Student: A histidine sits among leucines on one helical face of this target, a four helix bundle protein from Chitinophagaceae. The binder is a nanobody.

The target sequence is MFLQLNHQKLHAYTLSRLLVKECYIVVKRFPPDERFALIQQIKRASLSVCLNIAEGASRKSEQERKRFYEIARGSIVEIDAAFDLANDLGYCSETDVTNLSPLMKQTFAILSKLITMDTGSPNFRNP

The starting binder is QVQLVESGGGLVQPGRSLRLSCAASGYTLEDQYVAWYRQAPGKQRELVASILTDRLTDYADSVKGRFTISRDNGKNTVYLQMNSLKPEDTAVYYCNVAVEDYWGQGTQVTVSS

Here is the predicted structure of the unmutated complex.
């Protein structure tokens, strides 16, 4: 919000901010006993997605950018596994995660494109 | 073949409204992150609005409260309702599918008195 940097124009960054917000909404339904366990893990992983996208977008090297985008995508996988556990424990249902599902899928897909893209052009604007 | 076709642009007076359409063929827009961009002459292309679901939308500050993005999955189309148009909204408007990076050819919007 303060620096008006390139990451603020990325679809991946916009999607990741929405993903964080939705994760924070859904975990409010979890038992308070999970505050420092599953709730904390989901919040940490969701923040890691967003912050690693921002870090990657600031790097000059394509290799460095892809490294941070891989960390971000890995954090999406952690969120997915954490919600499998939440479902196994009875903390949320399929209807509770309706908005989260497309956010997870689209953020993962666009990060995968960013990681495999072999171009000199910026990936946050059409050429 | 995937094709995105924007339509609904035109010449309008300030304060008037337009509704842009982005119709897709060869690709299903449902559950896809779709955005409207605009580019004024001599300026860089900028994000205007984006939609993932009816509840998961985002807007540039310059258009908040005036523009509304929506979708009709039955018509495989995304819309941009543009109210209270201003001369600074003059641009070519483009539809984009973010993951695949598909773009339309654009539709001209001109707002002048």

How do they meet?

Tutor: Every structure and binding effect here is computed, not measured. Numbering runs sequentially along each chain, not by an antibody scheme. That histidine, the target's His11, meets binder Tyr33, Tyr37, Asn96 and Ala98. In CDR2, Leu52 and Leu56 cover the target's Leu103, while Glu100 in CDR3 forms a salt bridge with the target's Lys113. Each mutant is built on, and compared with, the best design so far, the incumbent.

Student: Binder Asp58 in CDR2 grazes the target's Thr14, and Asp101 in CDR3 has no steady partner. Is binding impaired by D58E+D101Y?

Tutor: Yes, severely, in the prediction. No reliable binding pose emerges, and such sparse starting contacts don't explain why.

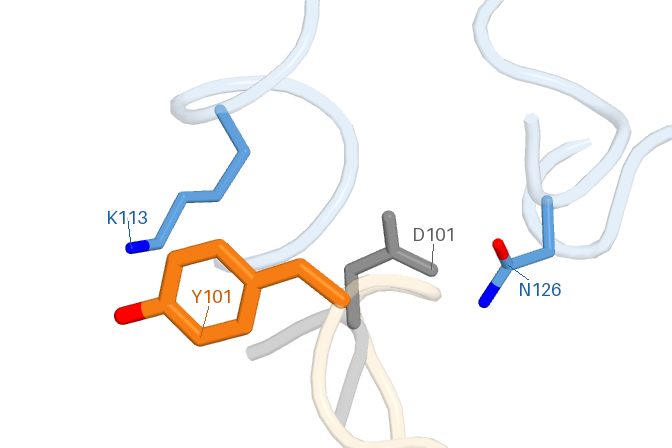
D101Y laid onto the incumbent's pose near target Lys113 and Asn126, with the old side chain gray, the new one orange and target residues blue. The close-ups each come from a single predicted structure, whose polar contacts are dashed; the description keeps to bonds found in a majority of the models.

Student: Binder Asn96 hydrogen-bonds to the target's His11. Does N96T+D101Y improve binding?

Tutor: No, predicted binding is worse. Tyr101 lies against the target's Lys113, Leu114 and Met117, so it can be accommodated, but Thr96 only brushes His11. The lost hydrogen bond may outweigh the added packing.

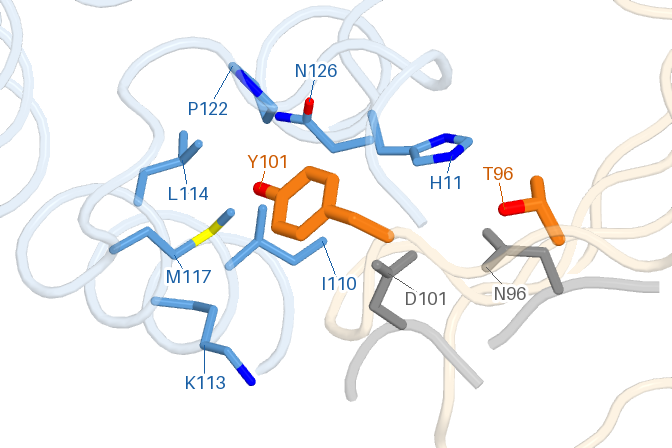
N96T+D101Y with target His11, Lys113, Leu114 and Met117.

Student: Binder Asp31 in CDR1 and Ser50 in CDR2 skim the target's Gln106 and Thr14, respectively. Is D31S+S50T worth it?

Tutor: Not for binding; little change is expected. Ser31 lightly touches the target's Pro102 and Gln106, and Thr50 its His11. Both remain marginal, and the incumbent stays.

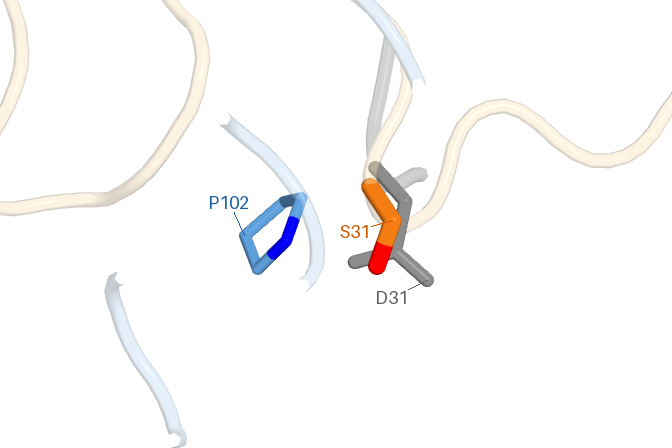
D31S beside target Pro102.

Student: Binder Arg55 in CDR2 grazes the target's Asn99, and Leu56 rests on Asn99 and Leu103. Tighter or looser binding after R55Y+L56T?

Tutor: Much looser, by prediction, with no dependable pose. Small, polar threonine may cover Leu103 poorly, though losing the arginine could also matter.

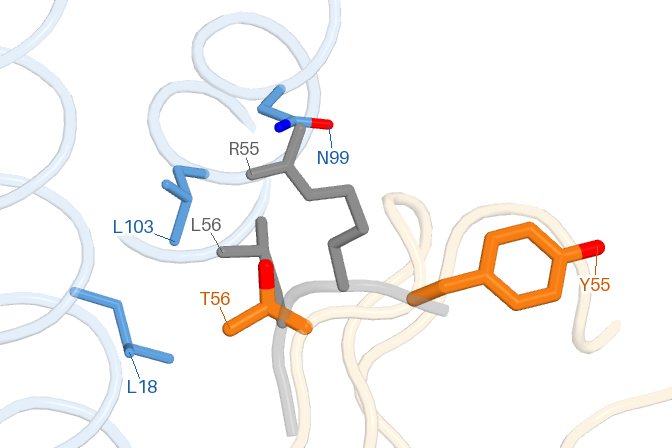
R55Y+L56T laid onto the incumbent's pose near target Leu18, Asn99 and Leu103.

Student: Binder Val99 in CDR3 sits against the target's Ala109 and Ile110, and Asp31 is still skimming its Gln106. Is binding impaired by D31G+V99E?

Tutor: Not at all; it's predicted to be enhanced, and this becomes the incumbent. Glu99 keeps the Ala109 contact and hydrogen-bonds to Gln106, while binder Gln32 loses its own bond there. Gly31 remains peripheral, but binder Leu52 gains contact with Gln106, and Thr53 with the target's Pro102. Glutamate plausibly suits this spot by combining a packing stem with a polar tip, though the glycine may share the credit.

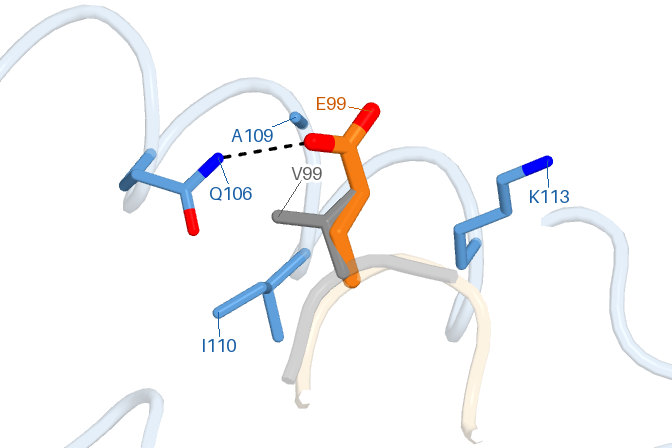
V99E with target Gln106, Ala109, Ile110 and Lys113.

Student: Binder Asn96 now only brushes the target's His11, as Arg55 does its Asn99. Does R55N+N96Y improve binding?

Tutor: No, the prediction is far worse and gives no trustworthy pose. A tyrosine might crowd the already surrounded His11, but its effect can't be separated from the arginine's removal.

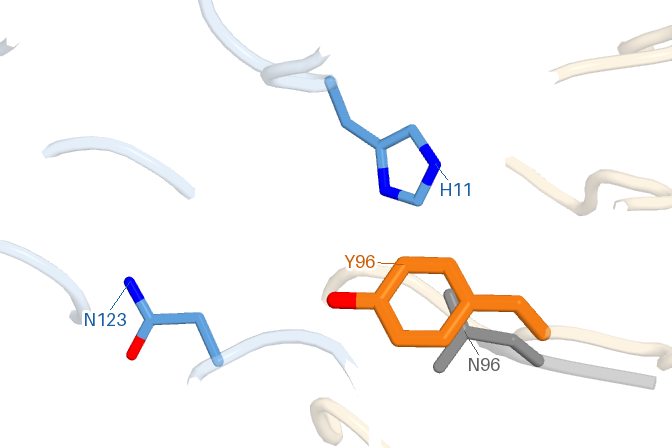
N96Y near target His11 and Asn123.

Student: Binder Tyr33 in CDR1 covers the target's His11 and Leu15, and its backbone bonds to Gln106. Glu99 touches Gln106 and Ala109. Is Y33D+E99D worth trying?

Tutor: Probably not; binding is predicted to fall sharply, with no convincing pose. Aspartate offers little to replace an aromatic ring against Leu15, and at binder position 99 it may be too short to reach Gln106.

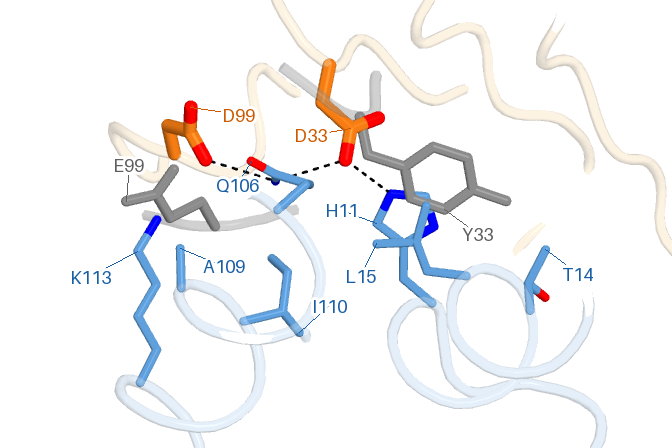
Y33D+E99D near target His11, Leu15, Gln106 and Ala109.

Student: Binder Leu56 now rests on the target's Leu103, and Asp58 grazes its Thr14. Tighter or looser after L56Y+D58T?

Tutor: Tighter, in the model, making this the incumbent. Tyr56 spreads across the target's Leu18, Asn99 and Leu103 and hydrogen-bonds to its Glu22. Binder Arg55 gains a salt bridge to Glu22 and settles against Asn99. A hydroxyl-tipped ring seems well matched to a hydrophobic patch with an acidic rim. Thr58 still only grazes Thr14, though removing a negative charge could contribute.

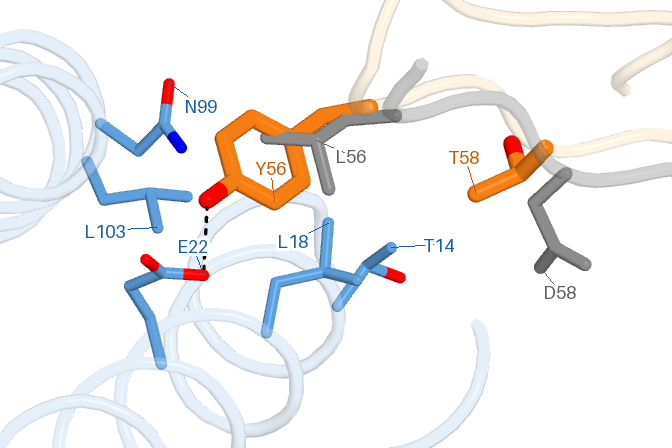
L56Y+D58T with target Thr14, Leu18, Glu22, Asn99 and Leu103.

Student: In this incumbent, binder Asp101 lies against the target's Asn123, in a loop, and bonds to its backbone. Arg55 has its new salt bridge. Is binding impaired by R55D+D101T?

Tutor: Yes, heavily, according to the prediction, and no pose is reliable. Asp55 would put a negative charge near the target's Glu22, probably turning attraction into repulsion. Thr101 may also weaken the hold on the loop.

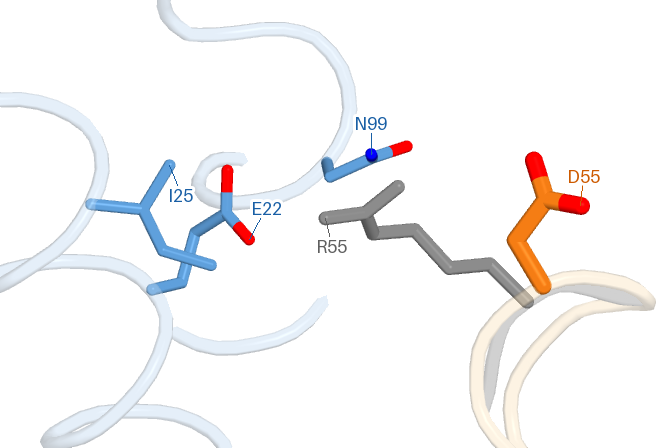
R55D near target Glu22, Ile25 and Asn99.

Student: Binder Glu99 bonds to the target's Gln106 and now leans on both Ala109 and Lys113, while Asp101 holds its Asn123. Does E99N+D101N improve binding?

Tutor: No, computed binding is worse. The binder's Asn99 keeps only the Ala109 contact, and Asn101 touches Asn123 without the hydrogen bond. Binder Gln32 regains its bond to Gln106, apparently too little compensation. Removing two negative charges near Lys113 may also cost something.

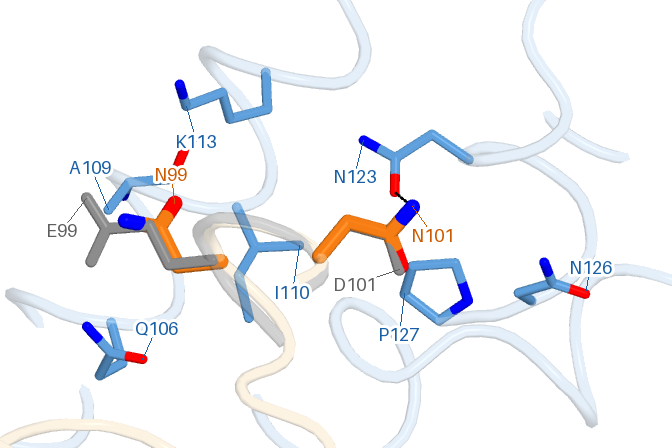
E99N+D101N with target Gln106, Ala109, Lys113 and Asn123.

Student: Binder Gly31 skims the target's Gln106, and Tyr33 now spans its His11, Leu15 and Ile110. Is G31L+Y33H worthwhile?

Tutor: Probably not; a steep drop in binding is predicted, without a credible pose. Histidine is smaller and more polar than tyrosine and may fill that patch poorly. Leucine could also strain a loop that accepts glycine.

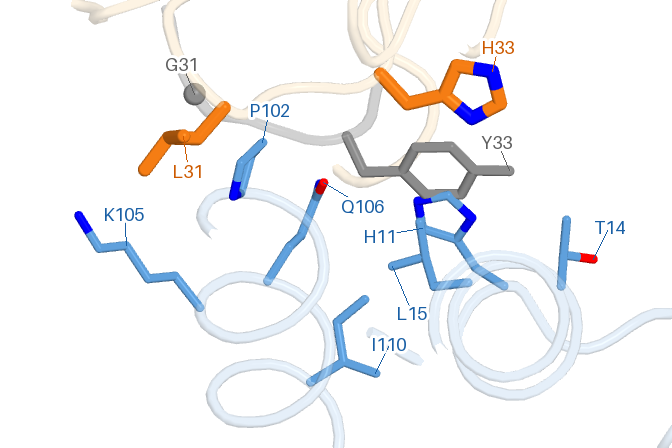
G31L+Y33H near target His11, Leu15, Gln106 and Ile110.

Student: Binder Thr53 sits on the target's Pro102, and Tyr56 reaches from its Leu103 to Leu18 and Glu22. Tighter or looser after T53V+Y56V?

Tutor: Far looser, the model suggests. Val53 keeps the Pro102 contact. Val56 retains the target's Asn99 and Leu103 but misses Leu18 and Glu22, and binder Arg55 loses its salt bridge. That points to position 56 as the likelier cause.

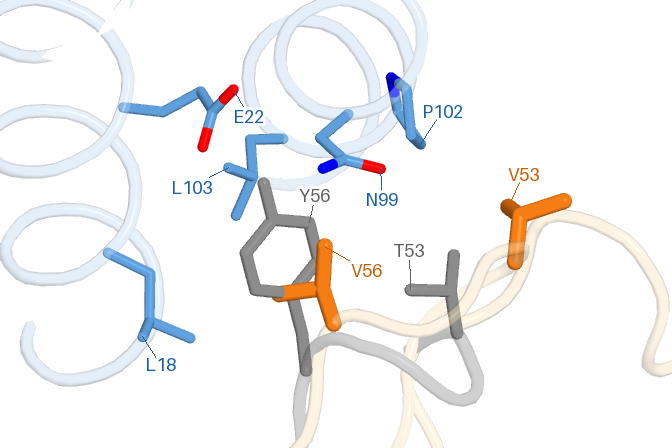
T53V+Y56V with target Leu18, Glu22, Asn99, Pro102 and Leu103.

Student: Binder Glu99 and Asp101 hydrogen-bond to the target's Gln106 and Asn123. Is binding impaired by E99M+D101S?

Tutor: Yes, a large loss is predicted, and the pose is unresolved. Methionine has length but lacks glutamate's polar tip, and serine may fall short of the target's loop. Either could be responsible.

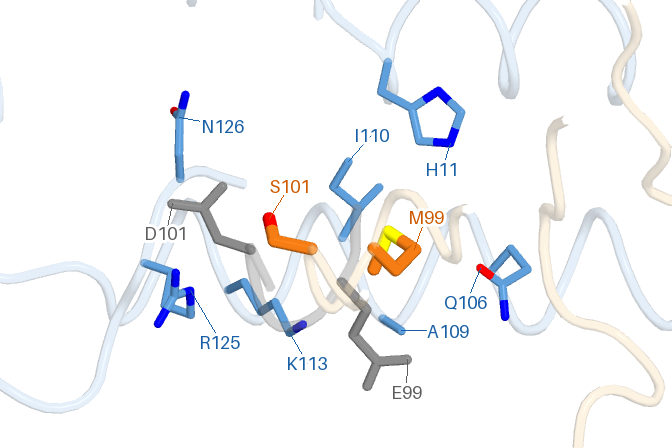
E99M+D101S near target Gln106, Ala109, Ile110 and Lys113.

Student: Binder Tyr56 bonds to the target's Glu22, and Glu99 to its Gln106. Does Y56M+E99Y improve binding?

Tutor: No, it's expected to be much worse, and the binder shifts. Met56 touches only the target's Asn99 and Leu103. Tyr99 lies along its Ala109, Ile110 and Lys113 and makes a backbone hydrogen bond with Lys113, but loses Gln106. The salt bridges from binder Arg55 and Glu100 both disappear. Added hydrophobic contact seemingly can't replace those polar links.

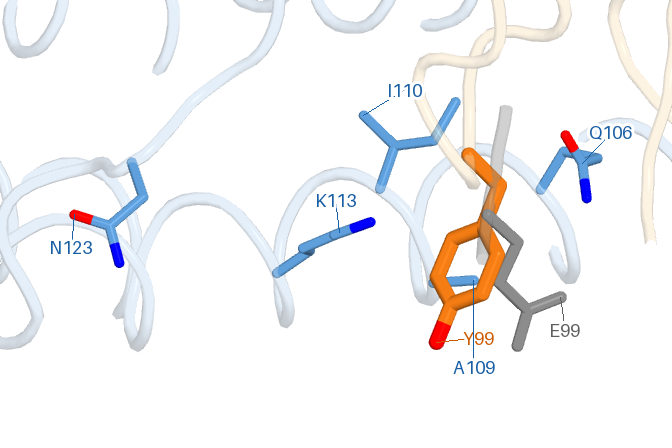
E99Y with target Gln106, Ala109, Ile110 and Lys113.

Student: Binder Tyr33 covers the target's His11, Leu15 and Ile110, and Tyr56 its Leu18, Asn99 and Leu103, with that bond to Glu22. Is Y33D+Y56F worth it?

Tutor: Probably not; predicted binding falls a long way. Asp33 hydrogen-bonds to the target's His11 and Gln106 but abandons Leu15 and Ile110, and binder Tyr37 loses its bond to His11. Phe56 preserves the packing, yet both its hydrogen bond and Arg55's salt bridge to Glu22 are absent. The tyrosine hydroxyl may help organize that corner, although Asp33 prevents a clean test.

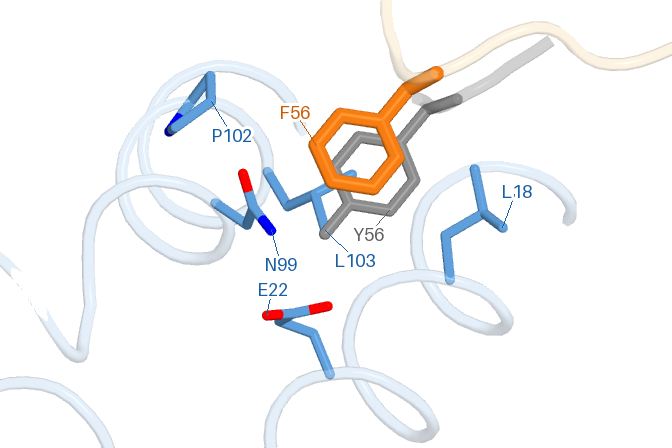
Y56F with target Leu18, Glu22, Asn99 and Leu103.

Student: Binder Glu99 touches the target's Gln106, Ala109 and Lys113, and Asp101 its Asn123. Tighter or looser after E99Q+D101P?

Tutor: Looser, as modelled. Gln99 keeps the Gln106 bond and Ala109 contact but lets go of Lys113. Pro101 leaves Asn123 and only brushes Lys113. Reaching Gln106 seems insufficient on its own; the acidic charges or the loop contact probably matter too.

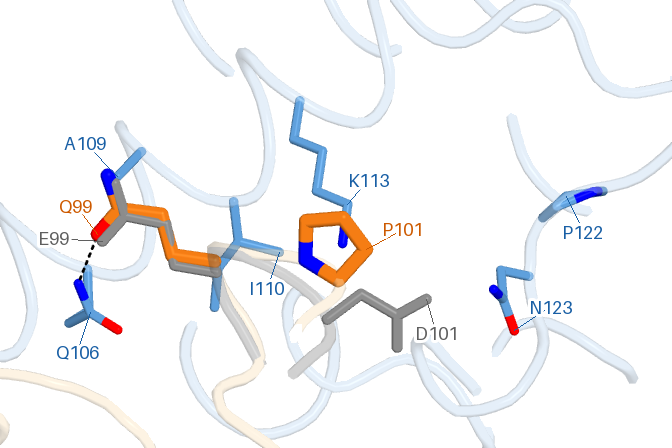
E99Q+D101P with target Gln106, Ala109, Lys113 and Asn123.

Student: Binder Leu52 nestles against the target's Pro102, Leu103 and Gln106, and Tyr56 links its Leu103 to Glu22. Is binding impaired by L52F+Y56L?

Tutor: Yes, it's predicted to be greatly impaired, with no secure pose. Leu56 is compatible with a pose in earlier designs, so Phe52 may be too bulky, on top of the expected loss of the Glu22 bond.

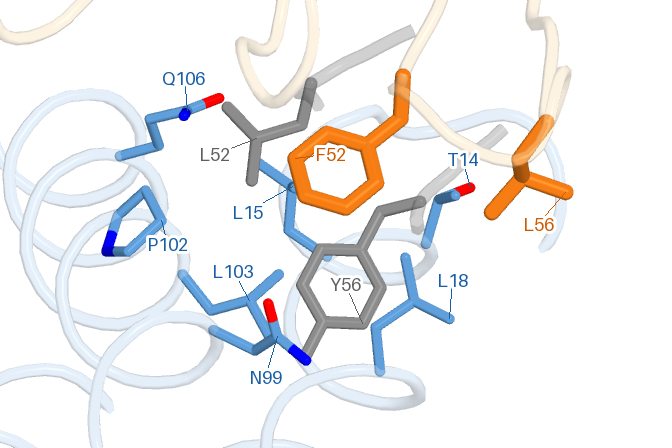
L52F+Y56L near target Leu18, Asn99, Pro102, Leu103 and Gln106.

Student: Which design comes out best overall?

Tutor: The one carrying D31G+L56Y+D58T+V99E. Its predicted binding is far better than the starting binder's, with moderate confidence in the interface.

Its sequence is QVQLVESGGGLVQPGRSLRLSCAASGYTLEGQYVAWYRQAPGKQRELVASILTDRYTTYADSVKGRFTISRDNGKNTVYLQMNSLKPEDTAVYYCNVAEEDYWGQGTQVTVSS

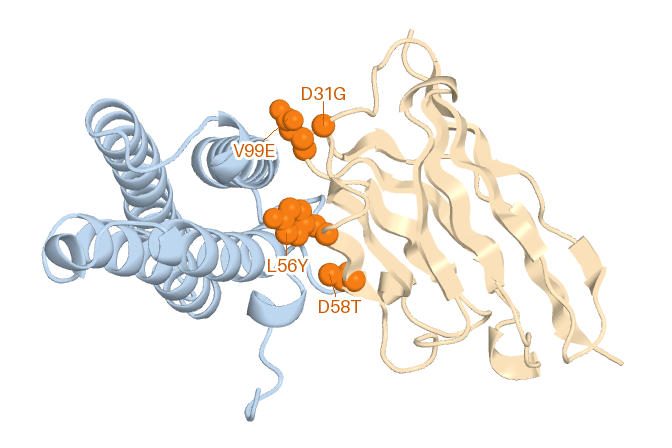
The whole final complex, with the target pale blue, the binder pale orange and side chains that differ from the start as orange spheres.

Student: So what does this target want from a binder?

Tutor: The predictions favor hydrophobic cover with polar links at its edges, though the paired substitutions leave each residue's share uncertain. Around the target's His11, they favor binder Tyr33, whose ring also covers Leu15 and Ile110, and Tyr37 as a hydrogen-bond partner. In CDR2, Leu52 and Thr53 fit against the target's Pro102, Tyr56 spans its Leu18 and Leu103, and Tyr56 and Arg55 together engage its Glu22. In CDR3, they favor an acidic run: Glu99 for the target's Gln106 and Ala109, Glu100 for its Lys113, and Asp101 for its Asn123.

They disfavor mutants that put a smaller, more polar residue at binder position 33, remove the arginine at 55 or the hydroxyl-bearing ring at 56, or neutralize the acids at 99 and 101. Added bulk at 31, 52 or 96 is also suspect, while a larger contact surface alone is no assurance of better predicted binding.